A tryptophan, set on a strand beside helical segments and an arginine-bearing loop, was the most distinctive residue of the site examined here. The target was the mRNA-degrading endonuclease RelE from Actinomycetes, the toxin of the RelBE toxin-antitoxin system, and the binder was a 126-residue nanobody. All structures and changes in binding described below were computed, and none was measured.

Target sequence: MPPRSRLVWLQIAEQQYRDLPEDLRRLVDRRIAALLENPTTDADAVHNARSDQWSVPLGDDGFLFYAVVRDPATLIILRVVSFV

Starting nanobody sequence: EVQLVESGGGLVQAGGSLRLFCAASGFTVSDYNMAWLRQAPGKRREWVADIWLGGITFYADSVKDRFTISRDNAKNTVSLQMNSLKPEDTAIYFCARFKGLSGAGPDDDDDGYDYWGQGTQVTVSS

Residues were numbered sequentially along each chain, without an antibody numbering scheme. Each mutant was built from and compared with the current lead, initially the starting nanobody.

## Mutant 1: L101T

Leu101 in the binder's CDR3 rested against target Trp9, Glu14, Tyr17 and Arg18, and its backbone hydrogen-bonded to Glu14. The binder with L101T was predicted to underperform the current lead by a wide margin. It could not be placed on the target with confidence. Threonine, short and partly polar, probably could not cover the aromatic surface that leucine reached.

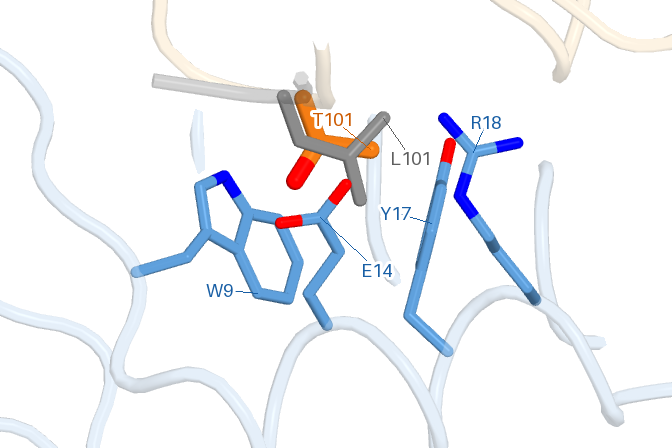
L101T near target Trp9, Glu14, Tyr17 and Arg18, with the old side chain in gray, the new one in orange and target residues in blue. Dashes in these pictures mark polar contacts in a single prediction; the discussion ignores those that don't recur across predictions.

## Mutant 2: G103I+G112D

G103I+G112D replaced two CDR3 glycines. Gly103 shared a backbone hydrogen bond with target Leu7, whereas Gly112 had no persistent target contact. With both mutations made, the binder was expected to bind far better, and it became the current lead.

Ile103 kept the bond and added packing against target Arg4 and Leu7, while binder Gly54 gained a backbone hydrogen bond to target Asp29. Asp112 found no stable partner. The added nonpolar contact at 103 was a plausible cause, but the two mutations were not tested separately.

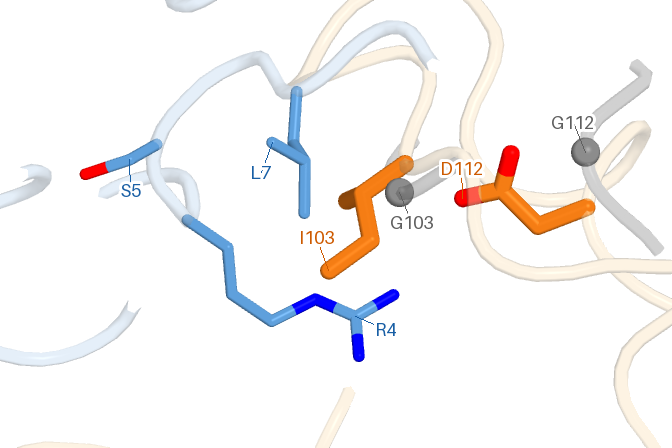
G103I+G112D, shown with target Arg4, Ser5 and Leu7.

## Mutant 3: I56A

Ile56 in CDR2 lay against target Asp29 and Arg30. By prediction, I56A left the binder holding the target more tightly, and the mutation was carried forward. Ala56 touched only Asp29, which also gained a hydrogen bond from the backbone of binder Gly55. The smaller side chain may have let the loop settle around the carboxylate, a good acceptor for backbone amides.

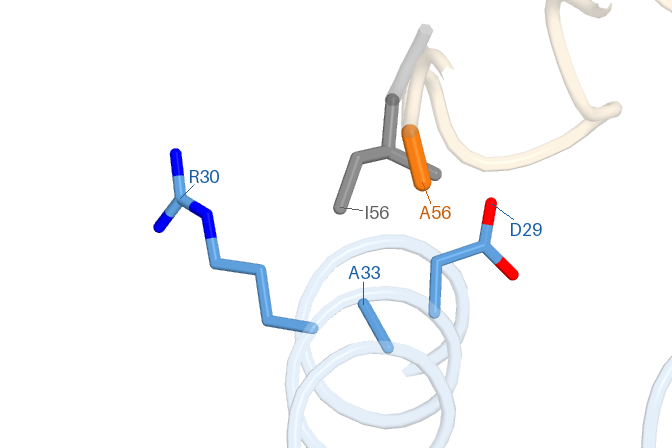
I56A beside target Asp29, Arg30 and Ala33.

## Mutant 4: W52Y

Trp52 in CDR2 spanned target Leu7, Asp29, Ile32 and Leu36. When W52Y was set against the current lead, the advantage in modelled binding lay heavily with the lead.

Tyr52 retained Leu7 and Ile32 and hydrogen-bonded to target Trp9, but the pose shifted. Binder Phe58 and Leu101 gained contacts with target Arg4 and Trp9, respectively, while binder Leu53 and Gly54 lost target Tyr17 and binder Asp31 lost target Arg18. The larger indole probably both filled this hydrophobic patch and kept neighboring residues in register.

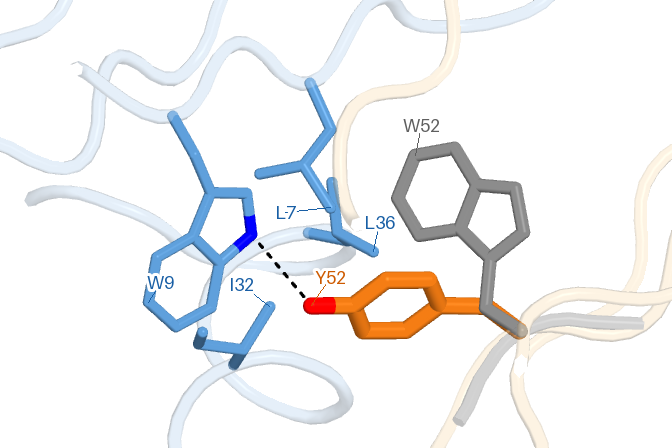
W52Y with target Leu7, Trp9, Ile32 and Leu36, the old binder superimposed on the new pose.

## Mutant 5: F98P

Phe98 in CDR3 leaned on target Arg4. On this prediction, F98P made binding much weaker. Pro98 had no lasting target contact, although binder Leu101 gained a backbone hydrogen bond to target Trp9 and binder Pro106 met target Pro3. Besides removing an aromatic partner for the arginine, proline may have distorted the base of CDR3.

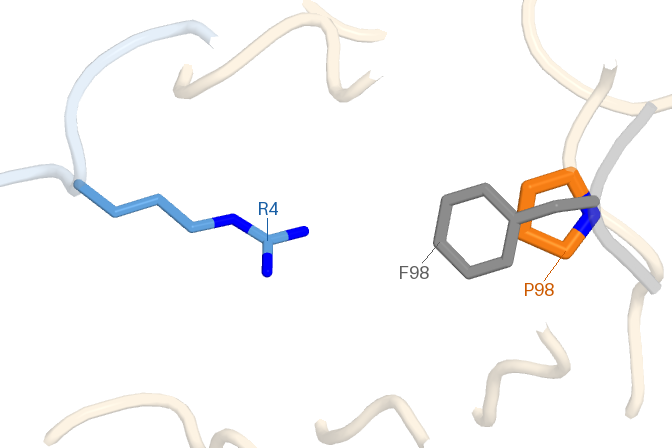
F98P, shown with target Arg4.

## Mutant 6: G54W

The backbone of Gly54 in CDR2 hydrogen-bonded to target Tyr17 and Asp29. Carrying G54W, the binder was computed to engage the target far less readily. No reliable binding pose emerged. Glycine permits a close approach and unusual backbone angles, and a bulky indole probably suited neither.

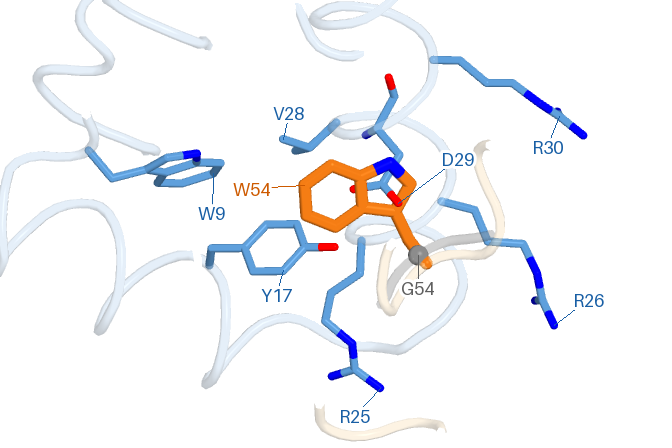
G54W overlaid on the earlier design's pose, with target residues including Tyr17, Arg25 and Asp29.

## Mutant 7: S102I

Ser102 in CDR3 formed a hydrogen bond with the backbone of target Trp9. The binder with S102I fell far short of the current lead in predicted binding.

Ile102 only grazed target Arg6, Leu7 and Trp9. Binder Trp52 exchanged target Leu7 for Ala33, and binder Gly55 lost its bond to target Asp29, although binder Leu101 gained contacts with target Trp9 and Arg18. The likely cause was the loss of a small hydroxyl able to pair with the target strand.

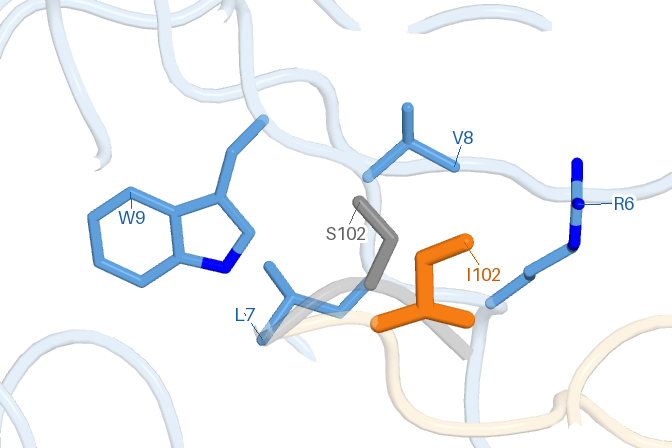
S102I alongside target Arg6, Leu7, Val8 and Trp9.

## Mutant 8: A56K

Binder Ala56 sat against target Asp29. With A56K in place, the binder was expected to bind far worse. Lys56 contacted target Ala33 instead, and the backbone bonds from binder Gly54 to target Tyr17 and Asp29, and from Gly55 to Asp29, disappeared. New contacts by binder Leu101 and Ala104 did not compensate. Lysine formed no salt bridge with the nearby aspartate, and its length probably displaced the loop.

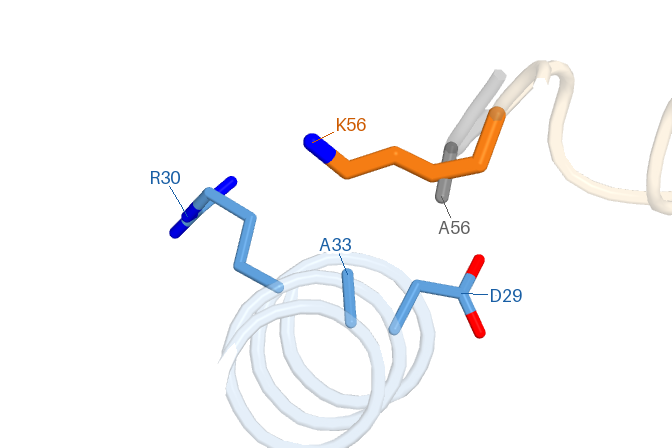
A56K near target Asp29, Arg30 and Ala33.

## Mutant 9: D31T

Asp31 in CDR1 hydrogen-bonded through its backbone to target Arg18. In the prediction, D31T left the binder attached about as tightly as before, and the current lead was retained. Thr31 made the same bond, which suggested that this main-chain contact depended little on the side chain.

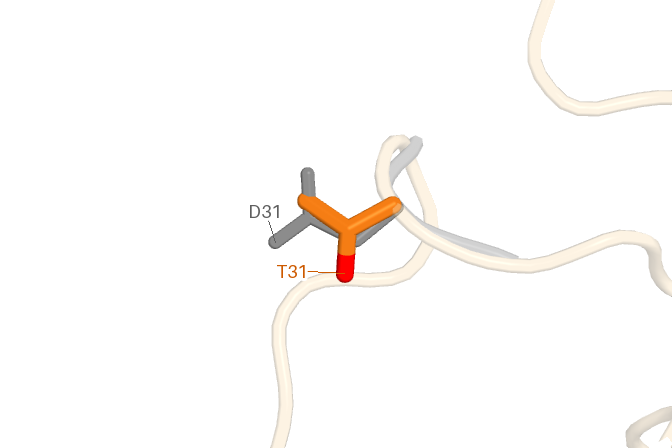
D31T, with no target residue close enough to be drawn.

## Mutant 10: L101H

In the current lead, binder Leu101 nestled against target Trp9, Glu14 and Tyr17. Between L101H and the lead, computed binding strongly favored the lead. The mutant had no dependable placement on the target. Histidine offers bulk but, like threonine, is more polar than leucine and differently shaped, so this patch appeared to prefer an aliphatic side chain.

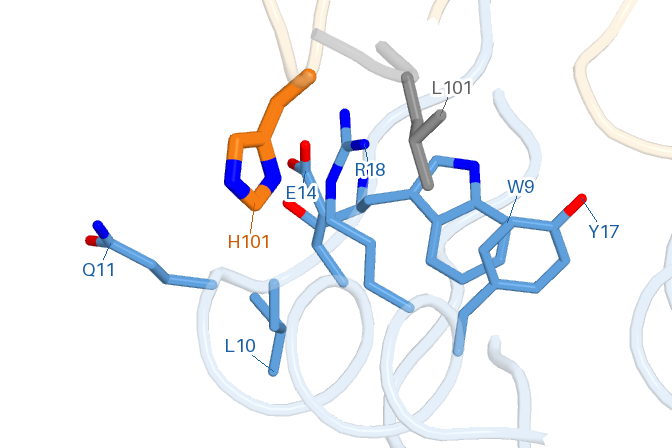
L101H overlaid on the earlier design's pose, with target residues including Trp9, Glu14, Tyr17 and Arg18.

## Mutant 11: W52K+L53Q

W52K+L53Q altered adjacent CDR2 residues. Trp52 covered target Leu7, Asp29, Ile32 and Leu36, and Leu53 touched target Tyr17 and Arg25. According to the prediction, the pair weakened binding greatly. No pose was certain enough for new contacts to be assigned. Replacing two hydrophobic residues with polar ones probably removed much of the buried nonpolar surface, although their separate shares remained unknown.

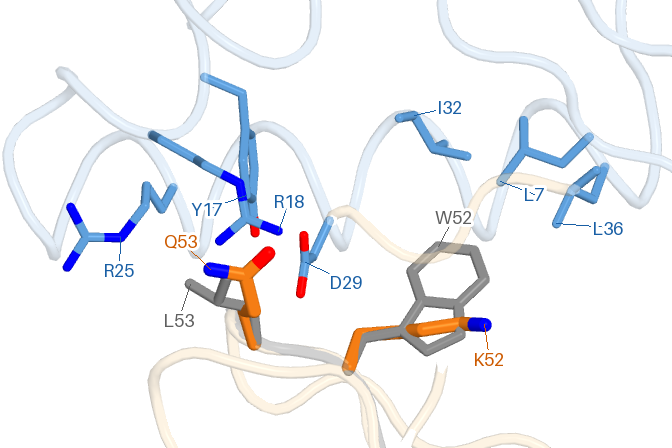
W52K+L53Q overlaid on the earlier design's pose, with target residues including Leu7, Tyr17, Arg25, Asp29, Ile32 and Leu36.

## Mutant 12: S102F

S102F replaced the binder serine that bonded to the main chain of target Trp9. So modified, the binder was predicted to bind much less readily. Phe102 lay against target Arg6 and Val8, but the hydrogen bond was gone. As with isoleucine, nonpolar bulk seemed a poor substitute for a well-placed hydroxyl.

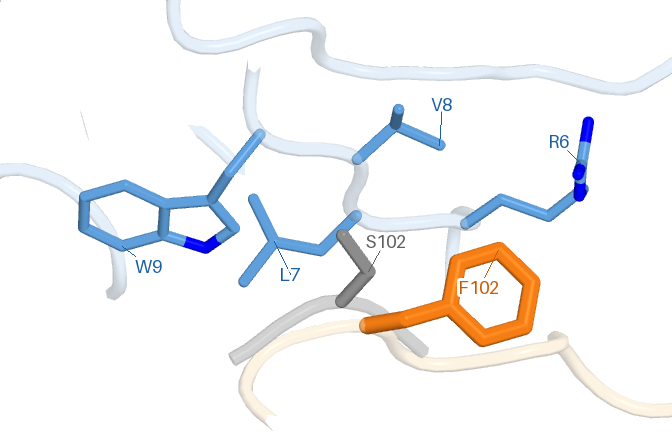
S102F beside target Arg6, Leu7, Val8 and Trp9.

## Mutant 13: L53K

Binder Leu53 contacted target Tyr17 and Arg25. The binder with L53K trailed far behind the current lead in modelled binding, and its position on the target was uncertain. Lysine probably sacrificed packing on the tyrosine while bringing a positive charge toward target Arg18 and Arg25.

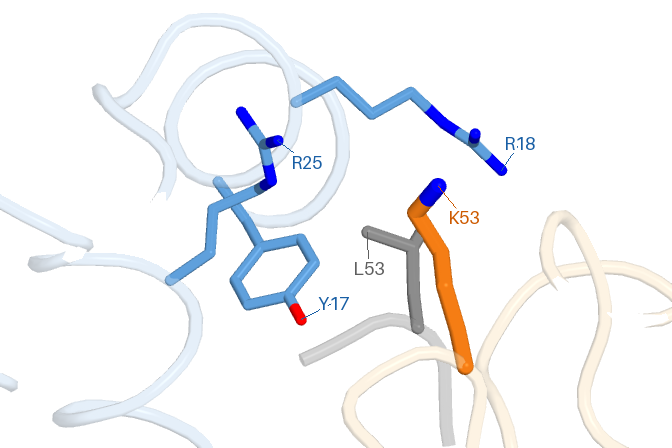
L53K, shown with target Tyr17, Arg18 and Arg25.

## Mutant 14: Y113Q

Tyr113 in CDR3 hydrogen-bonded to target Arg4. Once Y113Q was made, the binder was expected to bind far worse. No convincing pose was obtained. Glutamine can also form hydrogen bonds, but it may have lacked the reach of tyrosine, or the ring may have been needed to support CDR3.

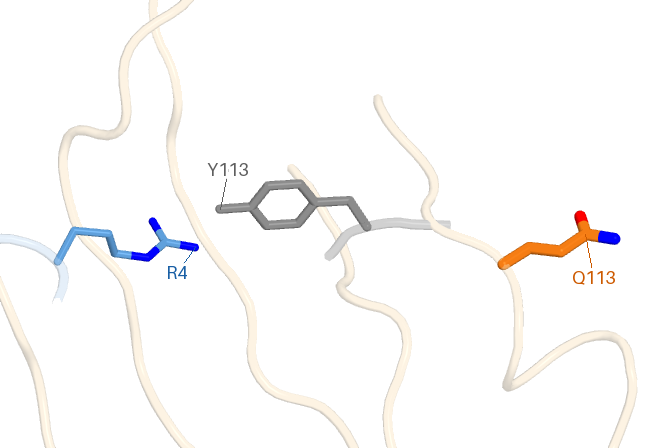
Y113Q overlaid on the earlier design's pose, with target Arg4.

## Mutant 15: F58Y

Phe58 in CDR2 rested on Ala33 and Leu36 of a target helix. As modelled, F58Y left the binder holding the target less tightly. Tyr58 made only glancing contact with target Ser5 and Leu36. The added hydroxyl, which made the side chain longer and more polar, probably kept it from seating on this small nonpolar patch.

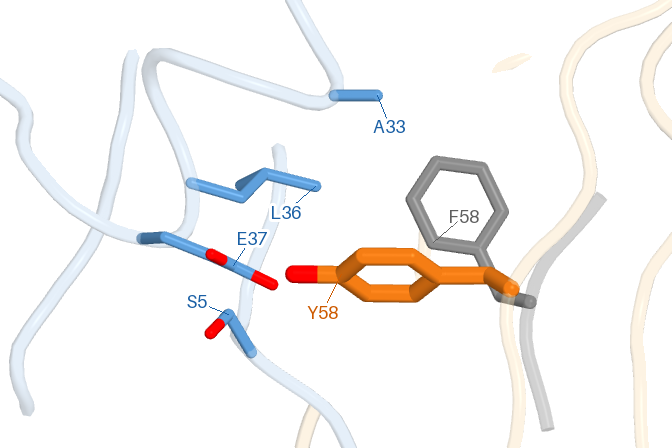
F58Y near target Ser5, Ala33, Leu36 and Glu37.

## Mutant 16: F58L

F58L replaced the same binder phenylalanine, which touched target Ala33 and Leu36. Against the current lead, the advantage in predicted binding went to the mutant, which became the new lead.

Leu58 kept contact with Ala33, and binder Trp52 now reached that residue too, while binder Asp31 lost its backbone bond to target Arg18. A smaller side chain that remained nonpolar may have let the tryptophan settle closer to the helix.

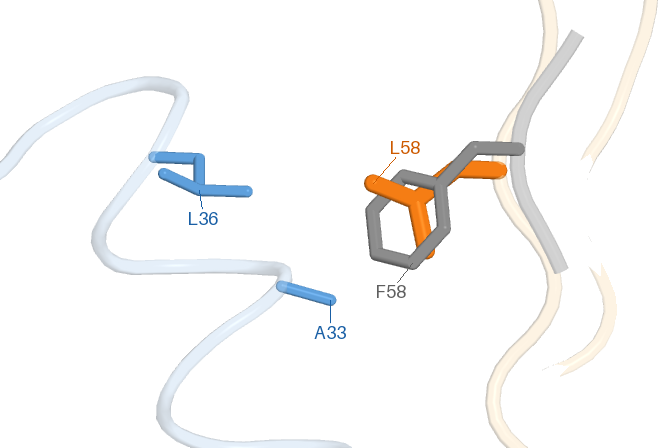
F58L beside target Ala33 and Leu36.

## Mutant 17: F98Y+I103T

Binder Phe98 now only brushed target Arg4, while binder Ile103 packed against target Arg4 and Leu7 and paired with the Leu7 backbone. On this prediction, F98Y+I103T made binding weaker. Tyr98 remained at the edge of Arg4, and Thr103 kept the backbone bond but lost the packing. That loss offered the simpler explanation, although an effect of Tyr98 could not be excluded.

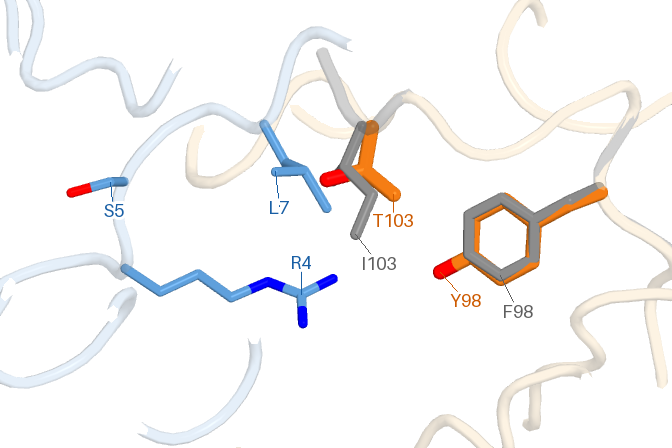
F98Y+I103T, shown with target Arg4, Ser5 and Leu7.

## Mutant 18: G100E+A104M

In CDR3, Gly100 lightly touched target Glu14, and Ala104 skimmed target Arg6. Bearing G100E+A104M, the binder was computed to bind less readily.

Met104 contacted target Val8 and formed a backbone hydrogen bond to Arg6, and binder Phe98 packed against target Arg4 again. Glu100, however, placed a negative charge close to Glu14. Repulsion may have outweighed the gains, but neither mutation was tested alone.

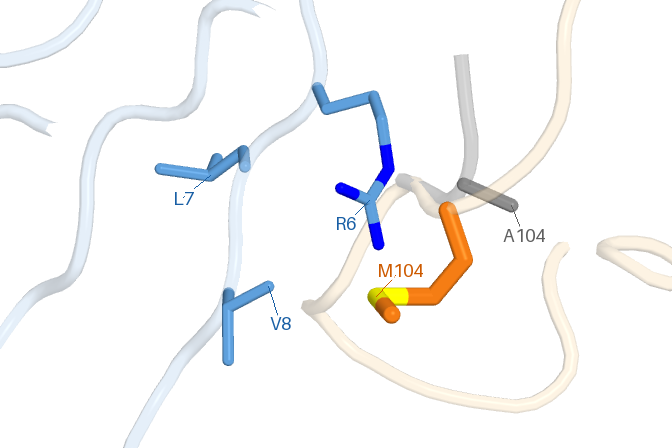
A104M alongside target Arg6, Leu7 and Val8.

## Mutant 19: A56I

Binder Ala56 both touched target Asp29 and hydrogen-bonded to it through the backbone. The binder with A56I, which restored the starting residue, was predicted to underperform the current lead. Ile56 contacted target Asp29 and Arg30 but lacked the hydrogen bond. In keeping with the alanine and lysine mutants, a close backbone approach seemed to matter more here than additional side-chain contact.

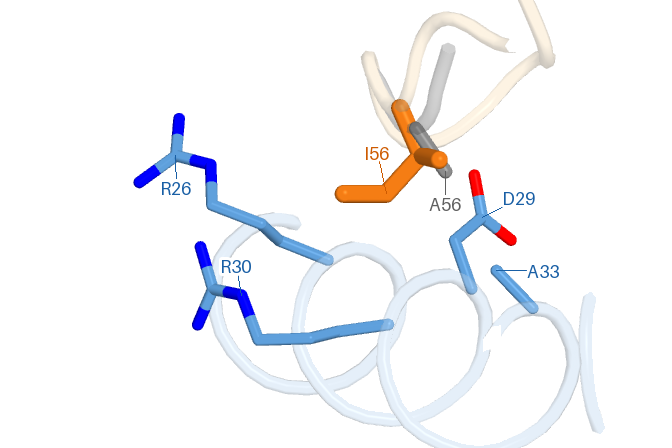
A56I near target Arg26, Asp29, Arg30 and Ala33.

## The resulting design and the target's preferences

The best design of the series was mutant 16, which carried I56A+F58L+G103I+G112D. It was predicted to bind far better than the starting nanobody, and its interface was modelled with confidence.

Final nanobody sequence: EVQLVESGGGLVQAGGSLRLFCAASGFTVSDYNMAWLRQAPGKRREWVADIWLGGATLYADSVKDRFTISRDNAKNTVSLQMNSLKPEDTAIYFCARFKGLSIAGPDDDDDDYDYWGQGTQVTVSS

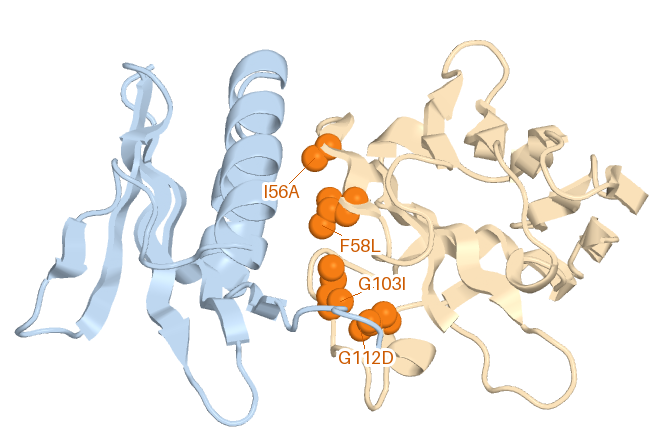
The whole final complex, with the target in pale blue, the binder in pale orange and the side chains that differ from the start as orange spheres.

In CDR2, the predictions favored hydrophobic side chains flanking a compact turn. Trp52 covered target Leu7 and the helix face from Asp29 to Leu36, Leu53 met target Tyr17, and leucine at 58 suited target Ala33 better than either aromatic residue. Between them, the small Gly54, Gly55 and Ala56 presented their backbones to target Asp29.

In CDR3, they favored leucine at 101 against target Trp9, Glu14 and Tyr17, and serine at 102 for the Trp9 backbone. Isoleucine at 103, against target Arg4 and Leu7, was also favored, though only on the evidence of double mutants. The aromatic binder residues Phe98 and Tyr113 appeared worth retaining, although neither was a main contact in the final complex. There, binder Trp47 and Pro106 packed against target Arg4, and binder Asp50 and Lys64 formed salt bridges with target Arg4 and Glu37, respectively, but these four positions were not varied.

The predictions disfavored smaller or polar replacements at binder positions 52 and 101, positive charge at 53, bulk at 54 or 56, proline at 98 and large nonpolar residues at 102. Less certainly, they also disfavored an acidic residue at 100, next to target Glu14.